Designing a minibinder against Darcynin

The site on Darcynin, a protein from Burkholderiales, poses a problem of mixed chemistry. Aromatic and aliphatic side chains from its strands, helices and loops lie among charged groups and exposed backbone, so a binder has to cover greasy surface while accommodating the polar atoms beside it.

The target sequence, possibly one domain of the protein: MPSAKNKPAAVTPLTIFWLVKATPHWLALAPHGEGGRFAFVDAIIKPILARYPGVQLRFFDAEAYATLCSDVMMWQLSNREEYQALVEALRETEFWDHYFQVLHILPTVEDGYASHYQHSRAQDLAELA

The starting binder, a helical chain of 76 residues: SIYTDSEVIEIMKKKGYSALIALFYLLFRGYSPDEARRILLERGFDEKEVDAAIKNYENQDSGFAKFFNEIVNERQ

Backbone model:
Amino acid sequence: MPSAKNKPAAVTPLTIFWLVKATPHWLALAPHGEGGRFAFVDAIIKPILARYPGVQLRFFDAEAYATLCSDVMMWQLSNREEYQALVEALRETEFWDHYFQVLHILPTVEDGYASHYQHSRAQDLAELA
Amino acid sequence: SIYTDSEVIEIMKKKGYSALIALFYLLFRGYSPDEARRILLERGFDEKEVDAAIKNYENQDSGFAKFFNEIVNERQ
């Protein structure tokens, strides 16, 4: 077999930050146990992430540092289409607007692809601010 | 185009992102806190802000964020 492994793409993977605020519904959940926060992450968030391997997520607590959001979700994308599909899937769960509100979506760099427009959902969120 | 991590940090600083957000970027990219501190200072972030951000991150090691990340990273 030739070396079929792709050379890494020439472009830097896109990093996107979501500044989110936990709602009272989220804050009312126990951390452990059936119906708790960890159970939700395991049953709902983890399977969605597993479907889209071109998207990585890291969650950071920001509450002690920032007053405008409770947490930051940092996304690392090697595949924009997977990111779009992942966001659509999250919008259909209780993550979206029930447990967390996505207040701001902050890109790091514009990629070098032909399209330069922001995702419609980011634009929708900016209108709510 | 291709950006180094240091160039991404410079862009983030020009956009007005905080030292904490820039730190999260570097940590997720695999830098240690010491390496991240060096990069942030070289790119003009304020030393007090950088040190506060690192202290904030280091104080999270037993919180919900740690367990969230452990759960989602076990999926593979």

Nothing here is measured: the structures are modelled, and each effect comes from comparing one computed interface with another. Every variant is built on the best design so far, the incumbent, and judged against it.

At the start, the binder's helix 5 lays F64, F68 and I71 against a surface formed by the target's F38, V41 and F59. Helix 2 sets I21 and F24 against the target's V72, while the binder's Y17, Q60 and N69 hydrogen-bond to target backbone.

With S18→W, predicted binding comes out stronger than for the starting design. The serine, in the loop before helix 2, has no stable contact, whereas the indole packs against the target's L19, Y65, A66 and C69. Binder helix 4 also engages, with A52 and A53 meeting target Y65 and N56 hydrogen-bonding to the backbone of target D61. The large ring probably covers an unused hydrophobic patch and settles its neighbours. This variant becomes the incumbent.

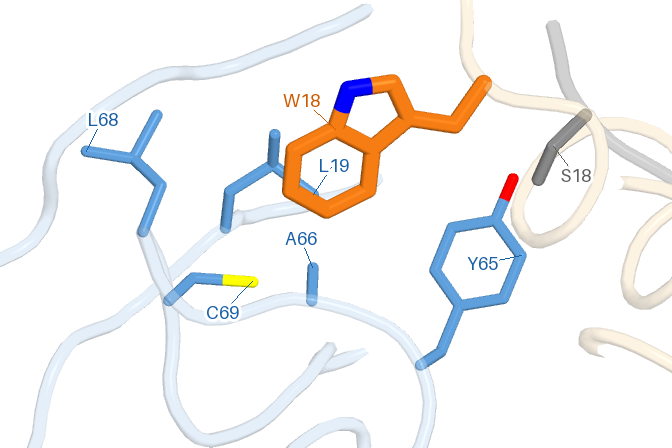
S18→W beside target L19, Y65, A66 and C69, with the old side chain in gray, the new one in orange and target residues in blue. Here and below, any dashes link polar atoms that lie close in one sampled model; the text counts only contacts that most of the models share.

K15→E makes no appreciable difference to modelled binding. In the incumbent this helix 1 lysine has no persistent target contact, and neither does the glutamate, which may be why reversing the charge matters so little. Binder S1 gains a hydrogen bond to the backbone of target E110, but the incumbent stays.

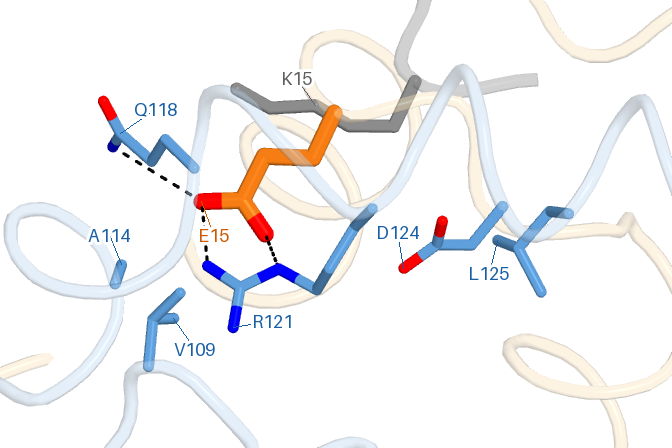
K15→E with target V109, Q118, R121 and D124.

A52→Y/F67→Y seems, in the model, to diminish affinity. In helix 4, Y52 keeps the alanine's contact with target Y65 and adds packing and a backbone hydrogen bond at target A64. In helix 5, Y67 rests on target F38 as the phenylalanine does. Binder N56, however, loses its bond to the target's D61 backbone. That loss may outweigh the additions, though neither mutation can be blamed alone. Both are dropped.

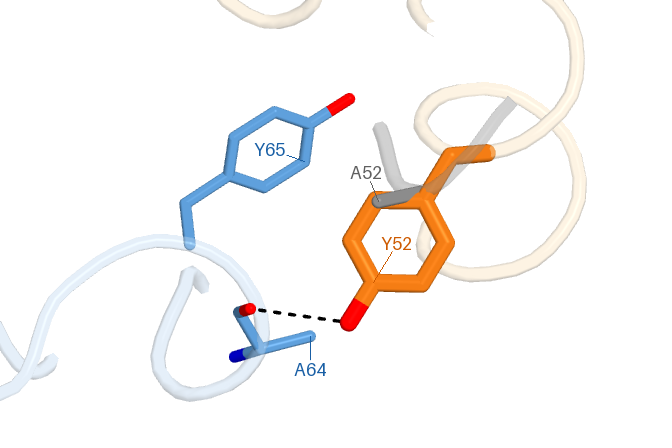
A52→Y with target A64 and Y65.

A53→L, compared with the incumbent, is predicted to reduce affinity for the target. Either side chain at this helix 4 position touches target Y65, but with leucine the pose shifts. Binder W18 loses the target's Y65 and C69, and binder L20 loses target A62. The extra bulk probably pries this region apart, so alanine stays.

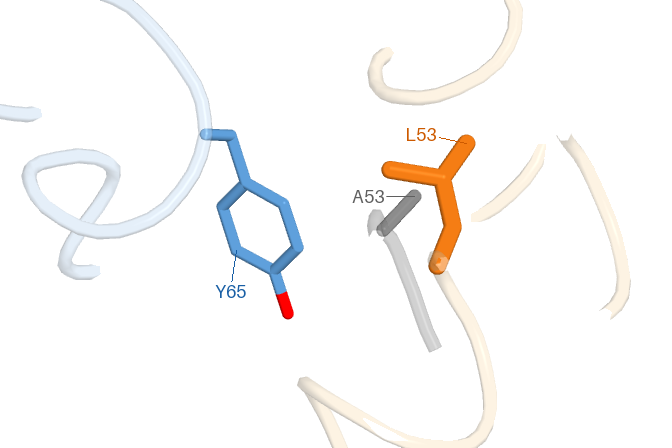
A53→L with target Y65.

With F64→V, computed binding comes out weaker than for the incumbent. The helix 5 phenylalanine lies among the target's W26, F38, V41 and F59. Valine keeps W26 and F59 and finds target F100, but gives up F38 and V41. Although binder F68 and V72 pick up contacts, a short branched side chain apparently cannot fill this largely aromatic pocket. F64 is retained.

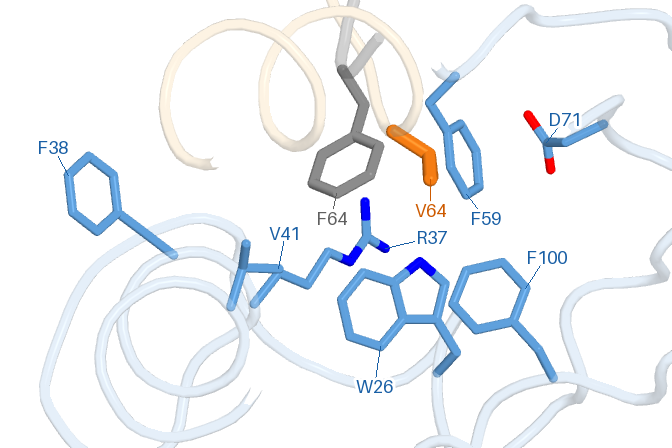
F64→V among target W26, F38, V41, F59 and F100.

Q60→P makes predicted binding much weaker. The glutamine in helix 4 lies against the target's F60 and D61 and hydrogen-bonds to the D61 backbone. With proline, the model cannot place the binder reliably, so new contacts cannot be read. Proline lacks an amide hydrogen and restricts the backbone, which could distort this segment. It is discarded.

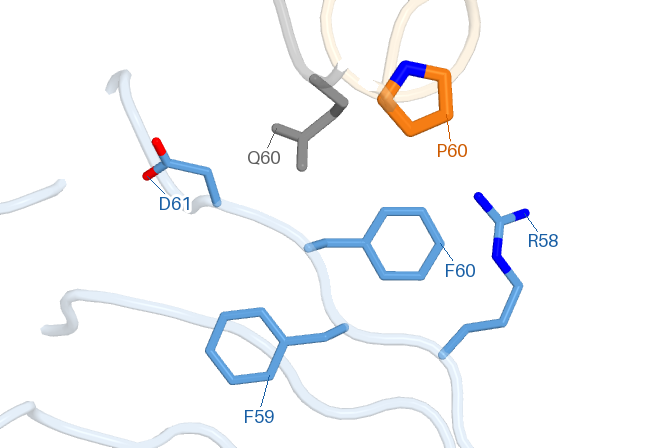
Q60→P with target R58, F59, F60 and D61.

N73→P seems to lower computed affinity. The asparagine, late in helix 5, only grazes the target's Q56 and L57, and proline makes no lasting contact. Binder V72 comes away from target L49, and the distant binder Y3 from target V109. Proline plausibly disturbs the helix end that positions V72, and the incumbent stands.

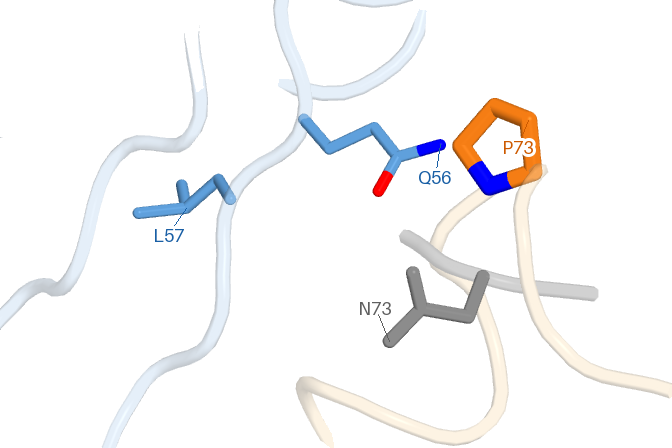
N73→P with target Q56 and L57.

A19→F, set against the incumbent, is predicted to reduce affinity sharply. At this helix 2 position, alanine and phenylalanine both merely brush target Y65. Nearby, binder W18 trades the target's L19 for A62, binder A53 leaves target Y65, and the backbone of binder A52 gains a hydrogen bond to that tyrosine. Crowding is possible, but these small rearrangements do not explain so large a drop. Alanine stays.

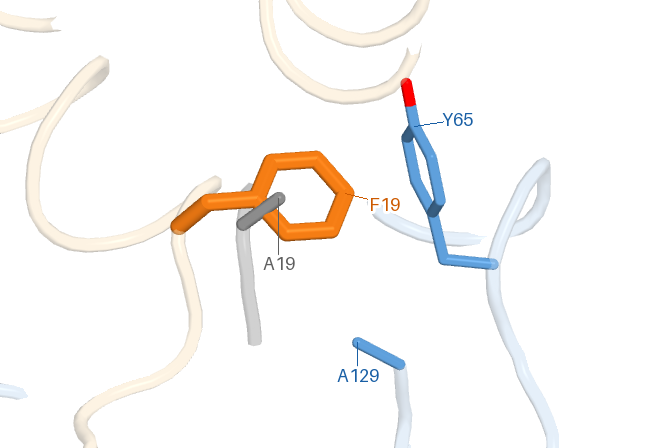
A19→F with target Y65 and A129.

With Q60→V, modelled binding comes out weaker than for the incumbent. Valine still contacts the target's F60 and D61, with a backbone-to-backbone hydrogen bond to D61, and the binder's own D61 gains a salt bridge to target R58. Yet binder W18, L20 and A52 lose target L19, A62 and Y65, respectively. Valine and proline both suit helices less well than glutamine, so local backbone shape may matter here. Q60 is kept.

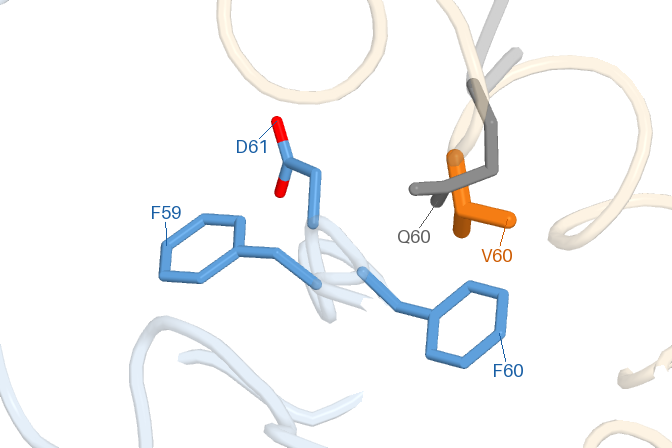
Q60→V with target F59, F60 and D61.

F68→L makes computed binding weaker. The helix 5 ring spans the target's V41, L57 and F59, whereas leucine falls short of L57. Binder F64 also loses target F59, while gaining R37, and binder I71 loses target D42. Hydrophobicity alone appears insufficient without the ring's reach, and the mutation is dropped.

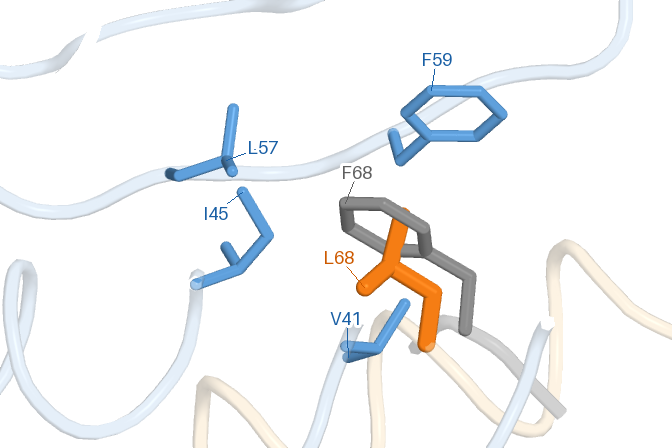
F68→L with target V41, I45, L57 and F59.

L20→V seems to diminish affinity in the prediction. From helix 2, leucine touches both A62 and Y65 of the target, and valine only Y65. Binder W18 loses target A66 and binder A52 loses target Y65, suggesting that the longer side chain helps hold this cluster together. Leucine remains.

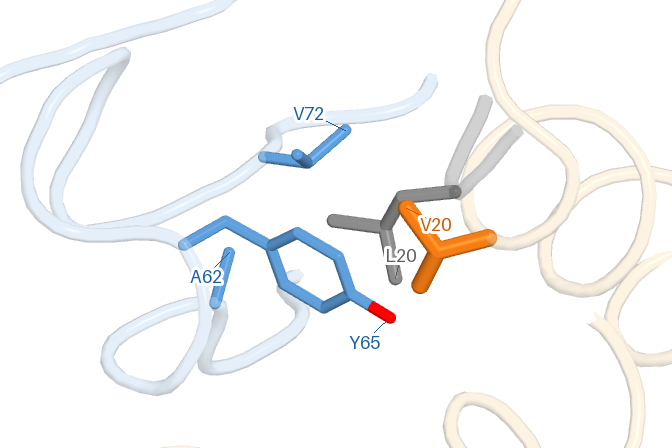
L20→V with target A62, Y65 and V72.

F24→R, relative to the incumbent, is predicted to reduce affinity greatly. The phenylalanine in helix 2 sits on the target's F60 and V72. The arginine variant adopts a different pose, in which it forms a salt bridge with target E63. Burying a charge on the original nonpolar patch is likely costly, and the ion pair does not appear to compensate. F24 stays.

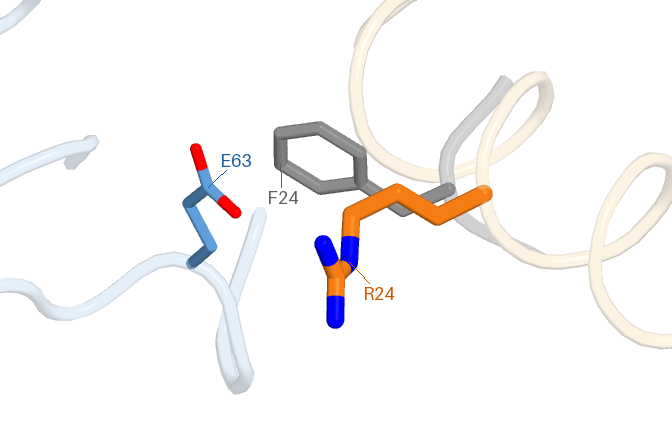
F24→R with target E63, the old binder laid onto the new pose.

With V8→I, predicted binding comes out stronger than for the incumbent. Valine in helix 1 packs against target V109, while isoleucine lightly touches the target's T12, T108 and V109. The added carbon may fit this edge better, though such faint contacts do not clearly account for the gain. The variant becomes the incumbent, carrying W18 and I8.

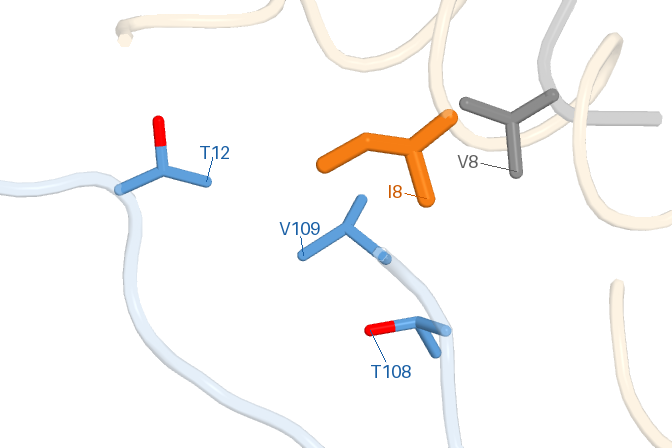
V8→I with target T12, T108 and V109.

R29→V makes modelled binding essentially no different. The helix 2 arginine skims target P13, and valine skims target Q76. The position seems too peripheral for this change of charge and size to count, and the incumbent is unchanged.

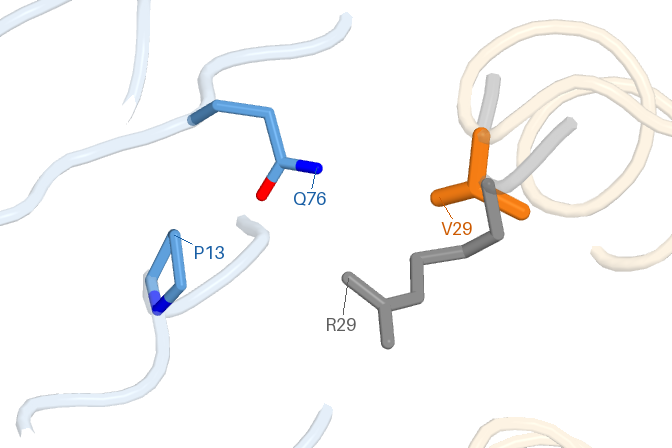
R29→V with target P13 and Q76.

I2→N/A65→D seems to weaken computed affinity. Near the binder's N terminus, asparagine packs on target V11, where isoleucine only grazes target A10 and T12. In helix 5, A65 lies against the target's F59 and F60. Aspartate keeps F60 and hydrogen-bonds to the backbone of target D61, but brings negative charge close to the target's D61 and D71. Repulsion is a plausible cause, despite new hydrogen bonds from binder K15 and N73, but the mutations are not separated. Neither is kept.

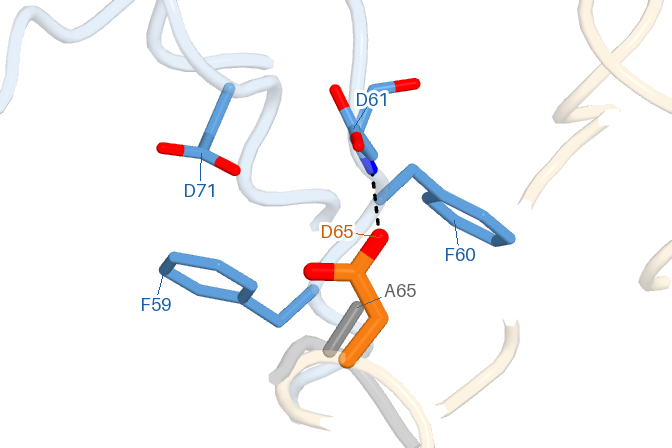
A65→D with target F59, F60, D61 and D71.

L27→I/F28→G, compared with the incumbent, is predicted to enhance affinity for the target. In helix 2, L27 has no regular contact, while isoleucine just reaches the target's R58 and F60. F28 packs against target R58 and M74, which glycine scarcely touches. Binder Y57 gains a hydrogen bond to target R58, and binder I71 loses target K46. Removing the ring may make room for that bond, although the credit belongs to the pair. This variant is the new incumbent.

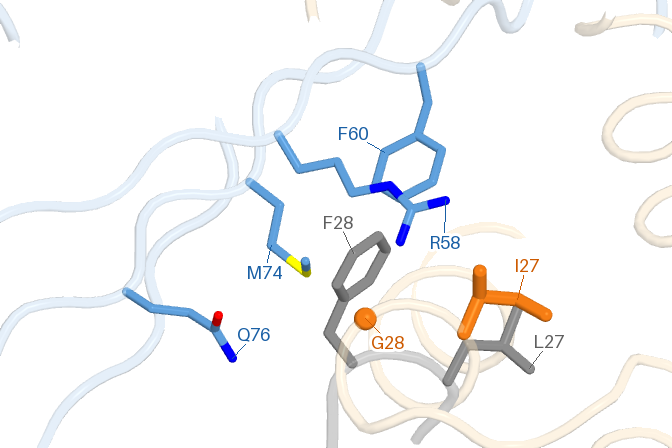
L27→I/F28→G with target R58, F60, M74 and Q76.

With F64→V/N69→W, predicted binding comes out far weaker than for the incumbent, and no trustworthy pose emerges. The variant removes both the ring in the target's W26 and F38 pocket and the helix 5 asparagine that lies against target R58 and bonds to the F59 backbone. F64→V alone is unfavorable on an earlier incumbent, and losing the polar anchor may compound that, but N69→W is never tested alone. Both are discarded.

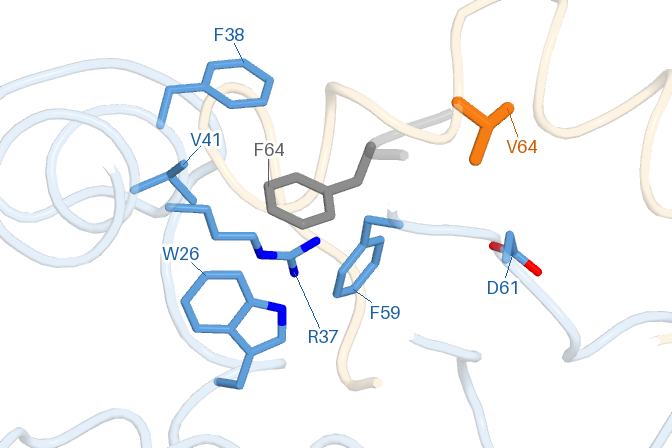
F64→V with target W26, R37, F38, V41 and F59, the variant laid onto the earlier design's pose.

The best design overall carries V8→I/S18→W/L27→I/F28→G. It is predicted to bind far better than the start, with a confidently modelled interface.

Its sequence: SIYTDSEIIEIMKKKGYWALIALFYLIGRGYSPDEARRILLERGFDEKEVDAAIKNYENQDSGFAKFFNEIVNERQ

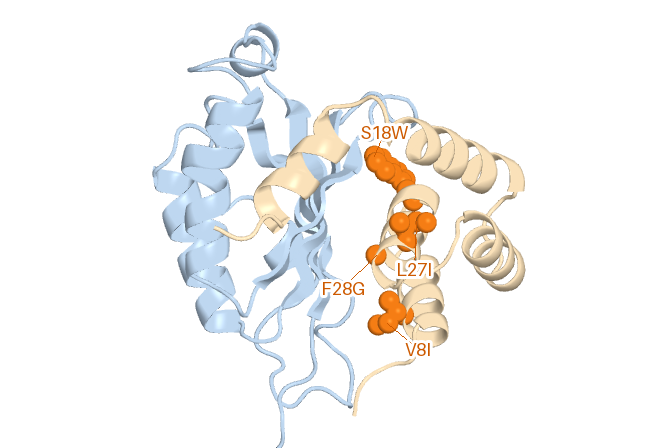
The final complex, with the target in pale blue, the binder in pale orange and side chains that differ from the start as orange spheres.

The predictions favor aromatic side chains on the target's hydrophobic patches: binder F64 and F68 around target V41 and F59, binder F24 on target F60 and V72, and binder W18 across target L19, Y65, A66 and C69. Around target Y65, they favor leucine at binder position 20 and small residues at 19 and 53. The best design also keeps binder Y17, N56, Q60 and N69 bonded to target backbone, and Y57 bonded to target R58. Isoleucine is preferred to valine at binder position 8, and I27 with G28 is favored as a pair, while positions 15 and 29 tolerate the changes tried.

The predictions disfavor shrinking the binder's aromatic anchors, placing a charge at position 24, and putting proline at 60 or 73 or valine at 60. More tentatively, they argue against an acid at binder position 65, beside the target's aspartates. A new hydrogen bond or salt bridge is no assurance of better computed binding when the surrounding packing is lost.